# Designing a minibinder for a DUF370 domain-containing protein

The target is a DUF370 domain-containing protein from Bacillota.

Target sequence: MFLHLGGDVSVSTKELIAILDMSLTARSGATGEYLKAIREDGLVKDVSGGSPKSIVITDGHVYLSAISPLTLKRRAECGGLPPEGMPEEEV

Starting binder sequence: GYSKEVKKIAEEFVEKILENIENGNPGVFFEFYDDDGGGPKPMYFPLGRHPERLREALRKFRARLEEEEEEEITAADIIIALAAFLKAALQ

Here is the predicted structure of the unmutated complex.
Amino acid sequence: MFLHLGGDVSVSTKELIAILDMSLTARSGATGEYLKAIREDGLVKDVSGGSPKSIVITDGHVYLSAISPLTLKRRAECGGLPPEGMPEEEV
Amino acid sequence: GYSKEVKKIAEEFVEKILENIENGNPGVFFEFYDDDGGGPKPMYFPLGRHPERLREALRKFRARLEEEEEEEITAADIIIALAAFLKAALQ
């Protein structure tokens, strides 16, 4: 199953490690240092169009997504598919 | 040098994750509360992979926190450190 992160990008739910709120970068120097290190290794993909809400940590890349952590969690719990009858929300 | 509140929060994170692994739950959800007026900051850790490696990583993480003397450690620092340990454990 795949989890849609925005911008035509999806990742396997089997490779998902963590979905974190982007505001952690404002509250944690360690989060900023982690992302800087991963970015220097070429492992960060910003798929948010410049307005990230979530940090999505996978086996491979770390993705920055405009979709909220709660929405991504709900999708991940449903095997990457939206809940029946509910439209997907980016905010 | 001590950060009793931060160590208490870290122990709660570790215990909550271990309980969800023992119960066979597919993941664990946390809310981090910040005084910035933005409401709770959600995060999600799926747990369906390599539960033995996750347990070992969590025990090592807790031991490192007991050795830490820095007063600058925040709950947000713990969250990213945990995510990084989990990523390493699943490689």

All structures and binding effects here are computed estimates that only experiments could confirm.

## The third helix and first strand

Is editing the binder with P26K and A84L together harmful or helpful? Helpful, the prediction suggests. Binder position 26, in a loop, has no lasting target contact before or after. In the third helix, Leu84 rests against target Tyr34 as alanine did, and may cover the ring better, but neither edit is tested alone. Both are carried forward.

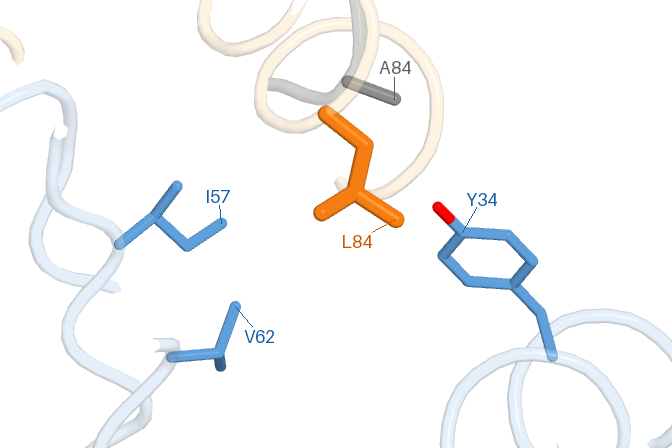
A84L beside target Tyr34, Ile57 and Val62, with the old side chain gray, the new one orange and target residues blue. Here and below, any dashes link polar atoms that lie close in one sampled model; a bond that most other predictions lack is treated as absent in the text.

Can you say whether F29W raises predicted binding? It doesn't; binding is about flat. Phe29, on the binder's first strand, lies against target Leu70 and Lys73. The larger tryptophan also reaches target Pro69, to no evident benefit, so phenylalanine stays.

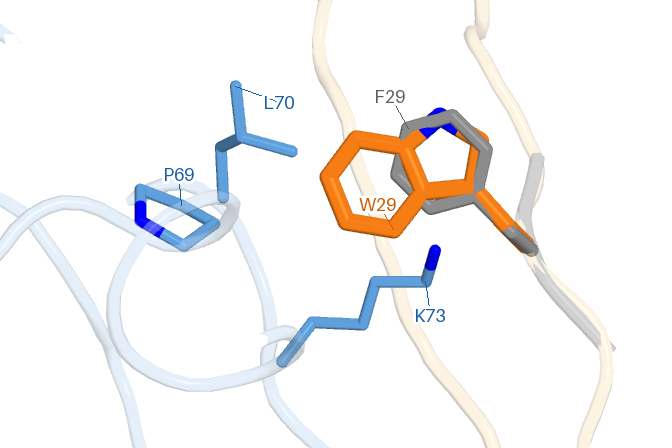
F29W with target Pro69, Leu70 and Lys73.

Do L86F and K87N together make this a weaker binder? Yes, a far weaker one is predicted, with no reliable bound arrangement. In the third helix, Leu86 only grazes target Ile17, while Lys87 lies along target Ile17 and Ile57 and hydrogen-bonds to the backbone of Thr58, Asp59 and Gly60. Asparagine may be too short for this, though the phenylalanine could also be responsible.

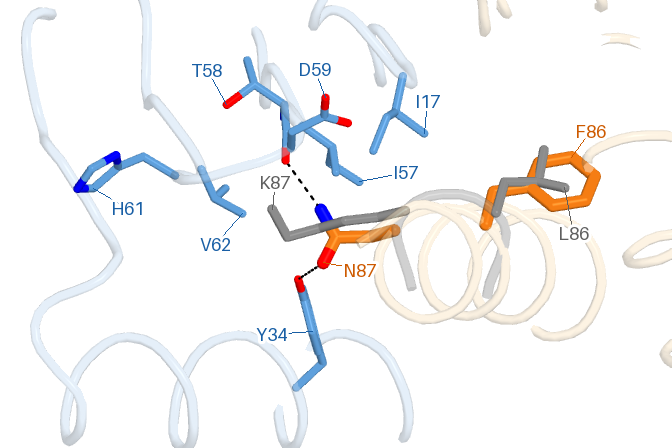
K87N and L86F near target Ile17, Ile57, Thr58 and Asp59.

Is K87T alone harmful or helpful? Very harmful, by the computed estimate. Threonine still touches target Ile17 and Ile57 but loses lysine's backbone hydrogen bonds, suggesting that this position needs a longer reach.

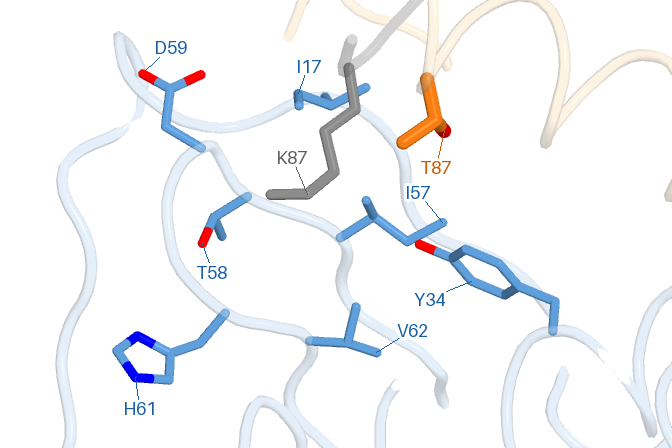
K87T near target Ile17, Ile57, Thr58 and Asp59.

## The second strand and nearby contacts

Would you expect R49W to raise binding? It is predicted to lower it. Arg49, in a binder loop, lies against target Lys14 and Glu15, hydrogen-bonds to the Lys14 backbone and forms a salt bridge with Asp59. Tryptophan instead touches target Ile17 and bonds to the Leu16 backbone, which seems not to repay the lost charge pairing.

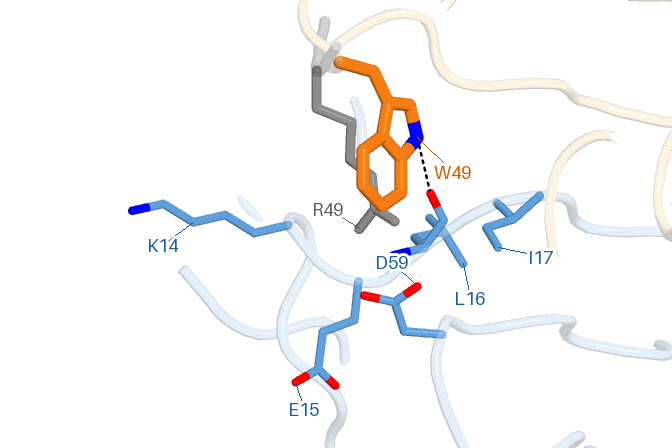
R49W with target Lys14, Glu15, Leu16, Ile17 and Asp59.

Do F45H and Q91E together weaken binding? Yes, sharply in the model, which finds no convincing complex. Phe45, on the second strand, covers target Ala18 and Leu20, and the terminal Gln91 bonds to the backbone of target Asp59. Histidine may be too polar for the first site and glutamate repelled at the second; their effects cannot be separated.

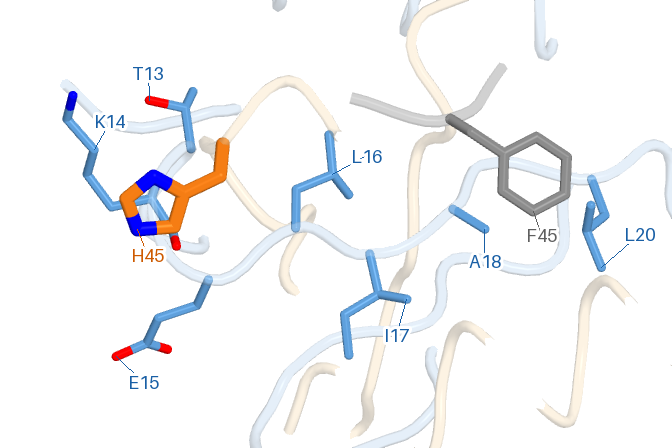
F45H near target Ala18 and Leu20, with the variant laid onto the earlier design's pose.

Is Y44R harmful or helpful? Severely harmful, apparently, as no dependable pose is predicted. Binder Tyr44 pairs its backbone with target Ile19 and sets its ring against Ile19 and Lys73. Arginine removes that ring and would put a positive charge near the target's lysine, either of which could matter.

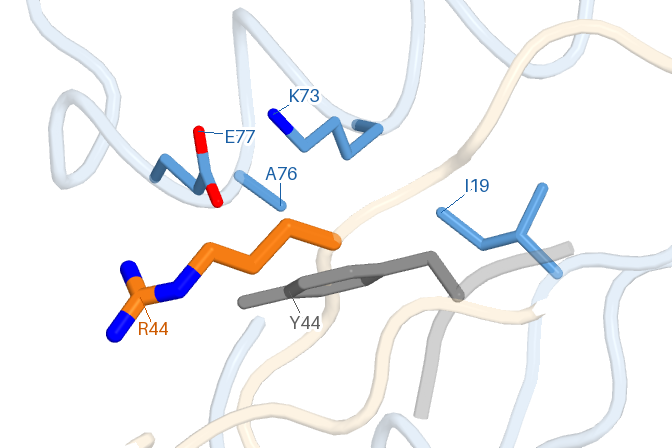
Y44R near target Ile19 and Lys73, with the variant overlaid on the earlier design's pose.

## The third helix and the loop before the second strand

Can you tell whether K87R raises binding? It doesn't; the estimate hardly moves. Arginine, also long and positive, reproduces lysine's contacts with target Ile17 and Ile57 and the backbone from Thr58 to Gly60. Lysine is retained.

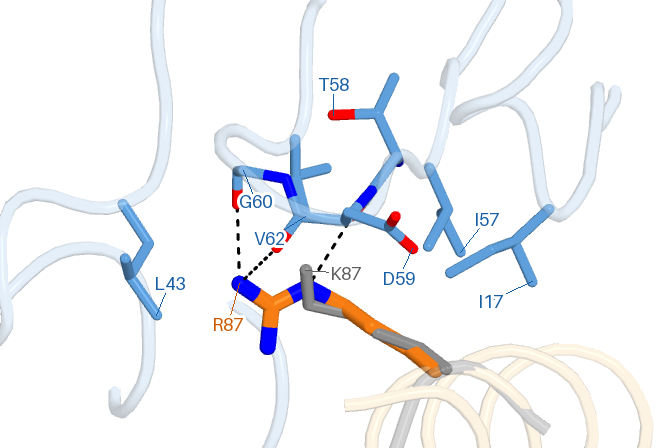
K87R with target Ile17, Ile57, Thr58, Asp59 and Gly60.

Do K41Q and A76M together make a weaker binder? Yes, much weaker in prediction. The binder's loop residue Lys41 lies across target Asp21, Ser23 and Leu24, whereas glutamine makes only a hydrogen bond to Ser23. In the third helix, Met76 touches target Leu24 as alanine did. Its bulk might be unwelcome, but either edit could cause the drop.

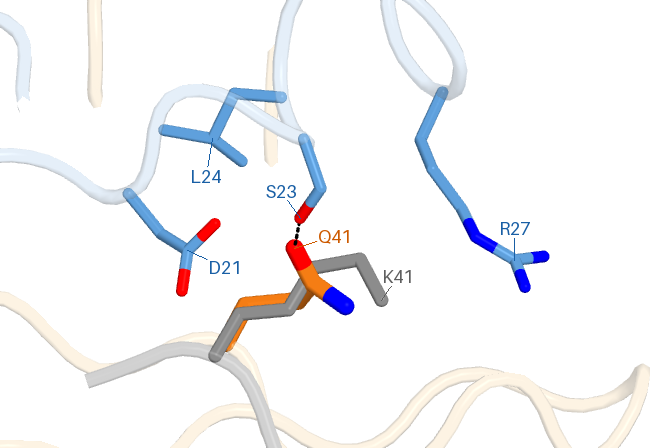
K41Q with target Asp21, Ser23, Leu24 and Arg27.

Is combining Y44A and I80H harmful or helpful? Very harmful, it appears, with no trustworthy complex predicted. Alanine removes the ring that meets target Ile19 and Lys73, while histidine brings polarity to the third helix where Ile80 meets target Leu24 and Thr31. Both plausibly cost hydrophobic contact, in unknown shares.

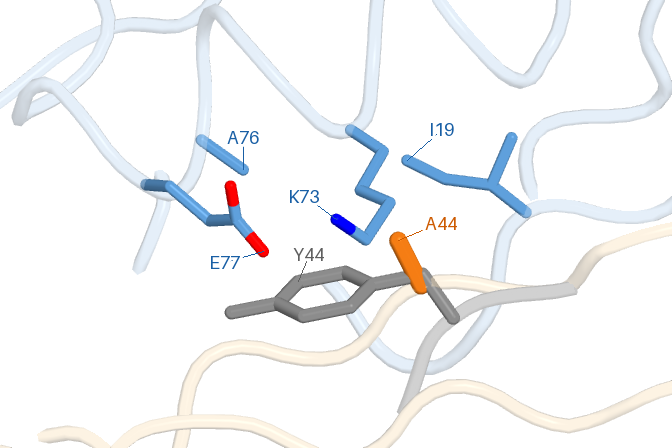
Y44A near target Ile19, Lys73, Ala76 and Glu77.

## The second helix and the second strand's surroundings

Does R64E raise predicted binding? It does. This position in the binder's second helix makes no persistent target contact with either side chain. Elsewhere, binder Ile80 trades target Leu24 for Ala30 and other contacts loosen, which does not explain the gain. R64E joins the best design so far.

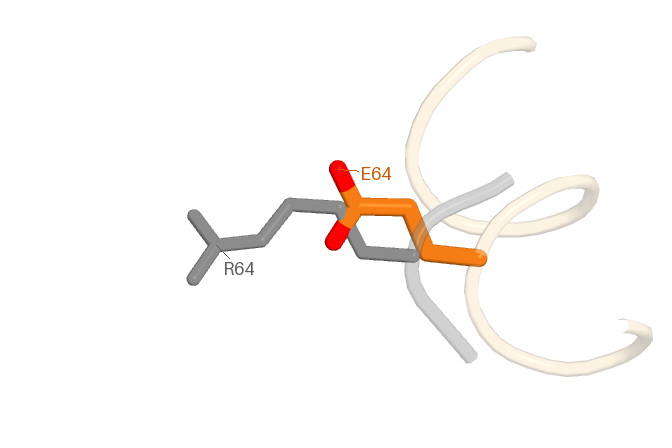
R64E, with no target residue close enough to be drawn.

Does R49H make this a weaker binder? Yes, it is modelled as weaker. Histidine keeps arginine's contacts with target Lys14 but loses Glu15 and the Asp59 salt bridge. Like tryptophan, it probably lacks the charge these acidic neighbors favor.

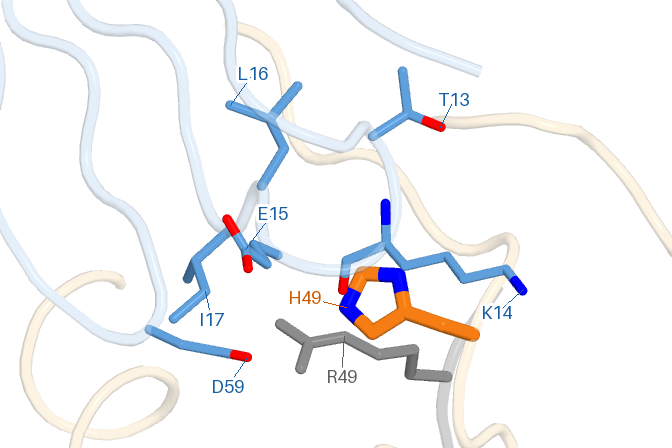
R49H with target Lys14, Glu15 and Asp59.

Is P42V harmful or helpful? Markedly harmful, according to the prediction. Pro42, on the binder's second strand, nestles against target Asp21 and Pro69. Valine keeps the Pro69 contact and swaps packing against Asp21 for a backbone hydrogen bond. Proline's rigid ring may matter more than that bond.

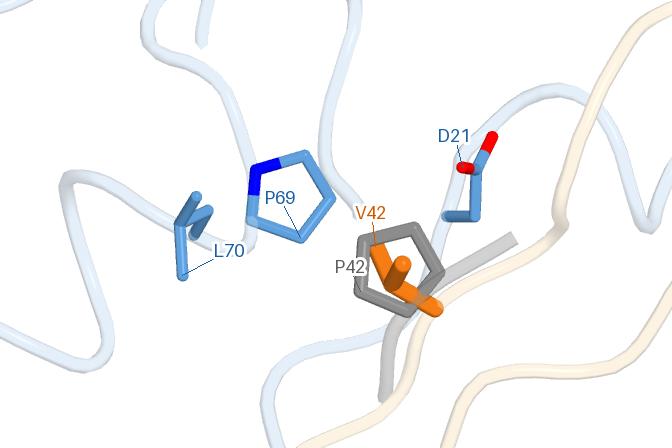
P42V with target Asp21, Pro69 and Leu70.

Can you say whether K16I together with P42V raises binding? It doesn't; predicted binding falls steeply. Position 16, in the binder's first helix, stays clear of the target, and Val42 makes the same trade at target Asp21 as before. The valine alone is enough to account for the loss.

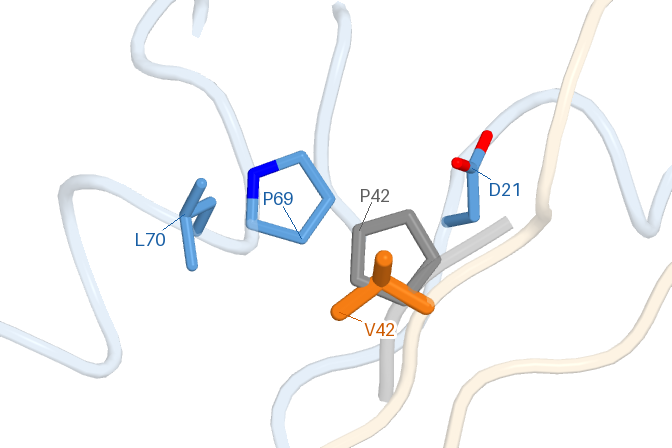
P42V, from the variant that also carries K16I, with target Asp21, Pro69 and Leu70.

Do K4E and R49H together weaken binding? Yes, the computed binding is weaker. Position 4 in the first helix has no regular target contact either way. His49 again gives up target Glu15 and Asp59, and the result resembles that of R49H alone.

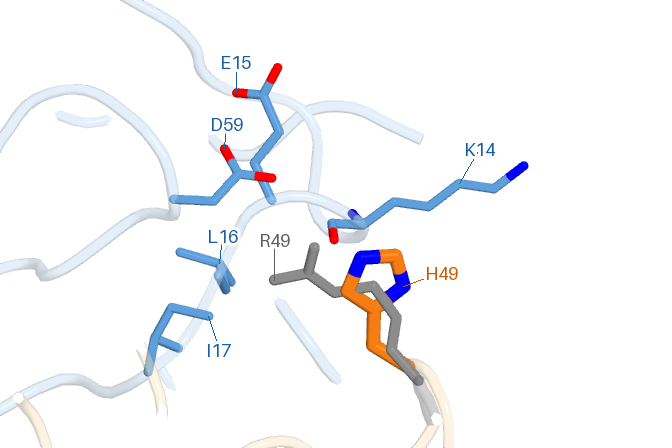
R49H, from the variant that also carries K4E, with target Lys14, Glu15 and Asp59.

## The loop at Lys41 and the outer helices

Is K41G harmful or helpful? Helpful, in the model. Binder Lys41 touches target Asp21 and Ser23, while glycine merely brushes Asp21. However, binder Gly39 gains a backbone hydrogen bond to target Arg27, and Met43 and Leu90 gain contact with target Leu20 and Ile17. Glycine's flexibility may let the loop settle differently, though binder Asp34 loses its salt bridge to target Arg27. This variant becomes the best design so far.

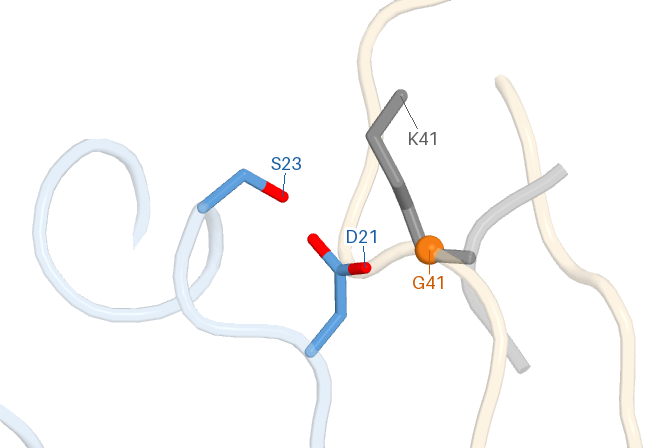
K41G with target Asp21 and Ser23.

Would K87M raise predicted binding? No, it stays roughly level. Binder Lys87 now touches target Ile17 and bonds to the Thr58 backbone; methionine instead settles on target Ala18 and Leu20. A long nonpolar chain seems able to compensate, so length may count more than charge here. The edit is not kept.

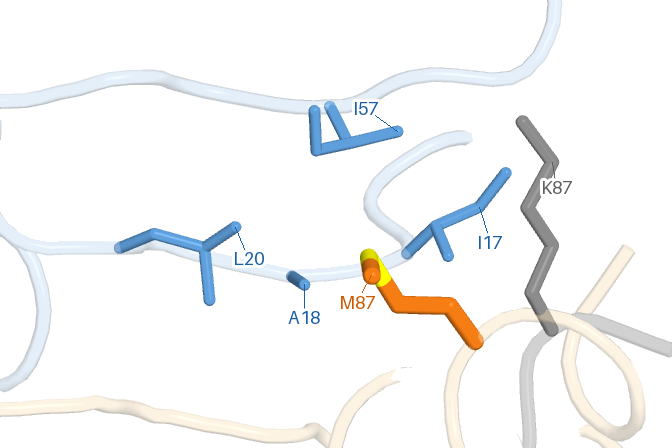
K87M with target Ile17, Ala18, Leu20 and Ile57, the old binder laid onto the new pose.

Does K16E make this a weaker binder? No, predicted binding is essentially unchanged. Neither side chain at this first-helix position holds a target contact, which fits the small effect. Lysine stays.

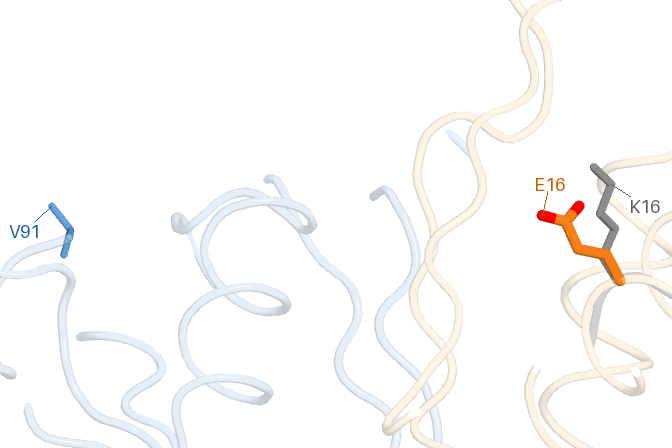
K16E with target Val91.

Is D77E harmful or helpful? Strongly harmful, the calculation suggests. Asp77, in the binder's third helix, hydrogen-bonds to target Ser28 and the backbone of Gly29 and Ala30, at the start of a target helix. Glutamate only skims Ser28. The charge is the same, so its extra carbon probably spoils the geometry.

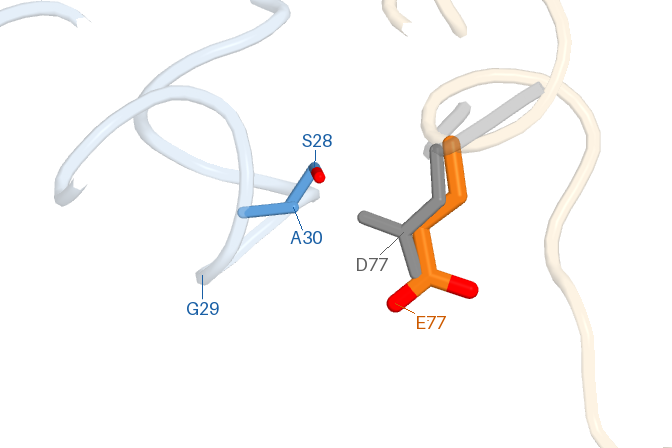
D77E with target Ser28, Gly29 and Ala30.

## The whole interface

The best design overall carries P26K, K41G, R64E and A84L, and is predicted to bind far better than the start.

Final binder sequence: GYSKEVKKIAEEFVEKILENIENGNKGVFFEFYDDDGGGPGPMYFPLGRHPERLREALRKFRAELEEEEEEEITAADIIIALALFLKAALQ

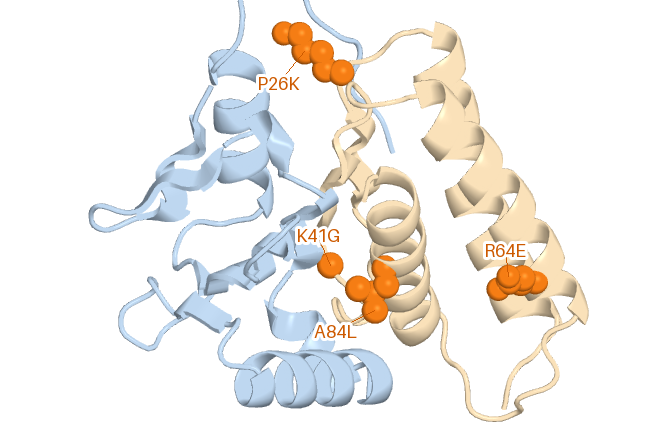
The final complex, with the target pale blue, the binder pale orange and side chains that differ from the start as orange spheres.

The predictions favor a binder strand paired with the target's strand at Ile19 and Asp21, with rigid Pro42 against target Pro69 and aromatic Tyr44 against target Ile19 and Lys73. Hydrophobic Phe45, Ile80 and Leu84 cover target Ala18 and Tyr34, although these positions are changed only in paired edits.

On the polar side, the predictions favor positive Arg49 for target Asp59 and short, acidic Asp77 for target Ser28 to Ala30. Binder position 87 suits a long side chain, whether lysine, arginine or methionine. Flexible glycine is preferred at 41, and glutamate at 64 for reasons the contacts leave open.

The edits to avoid, by these estimates, are those that shorten position 87, lengthen Asp77, remove the charge at 49, or replace the rings of Pro42 and Tyr44.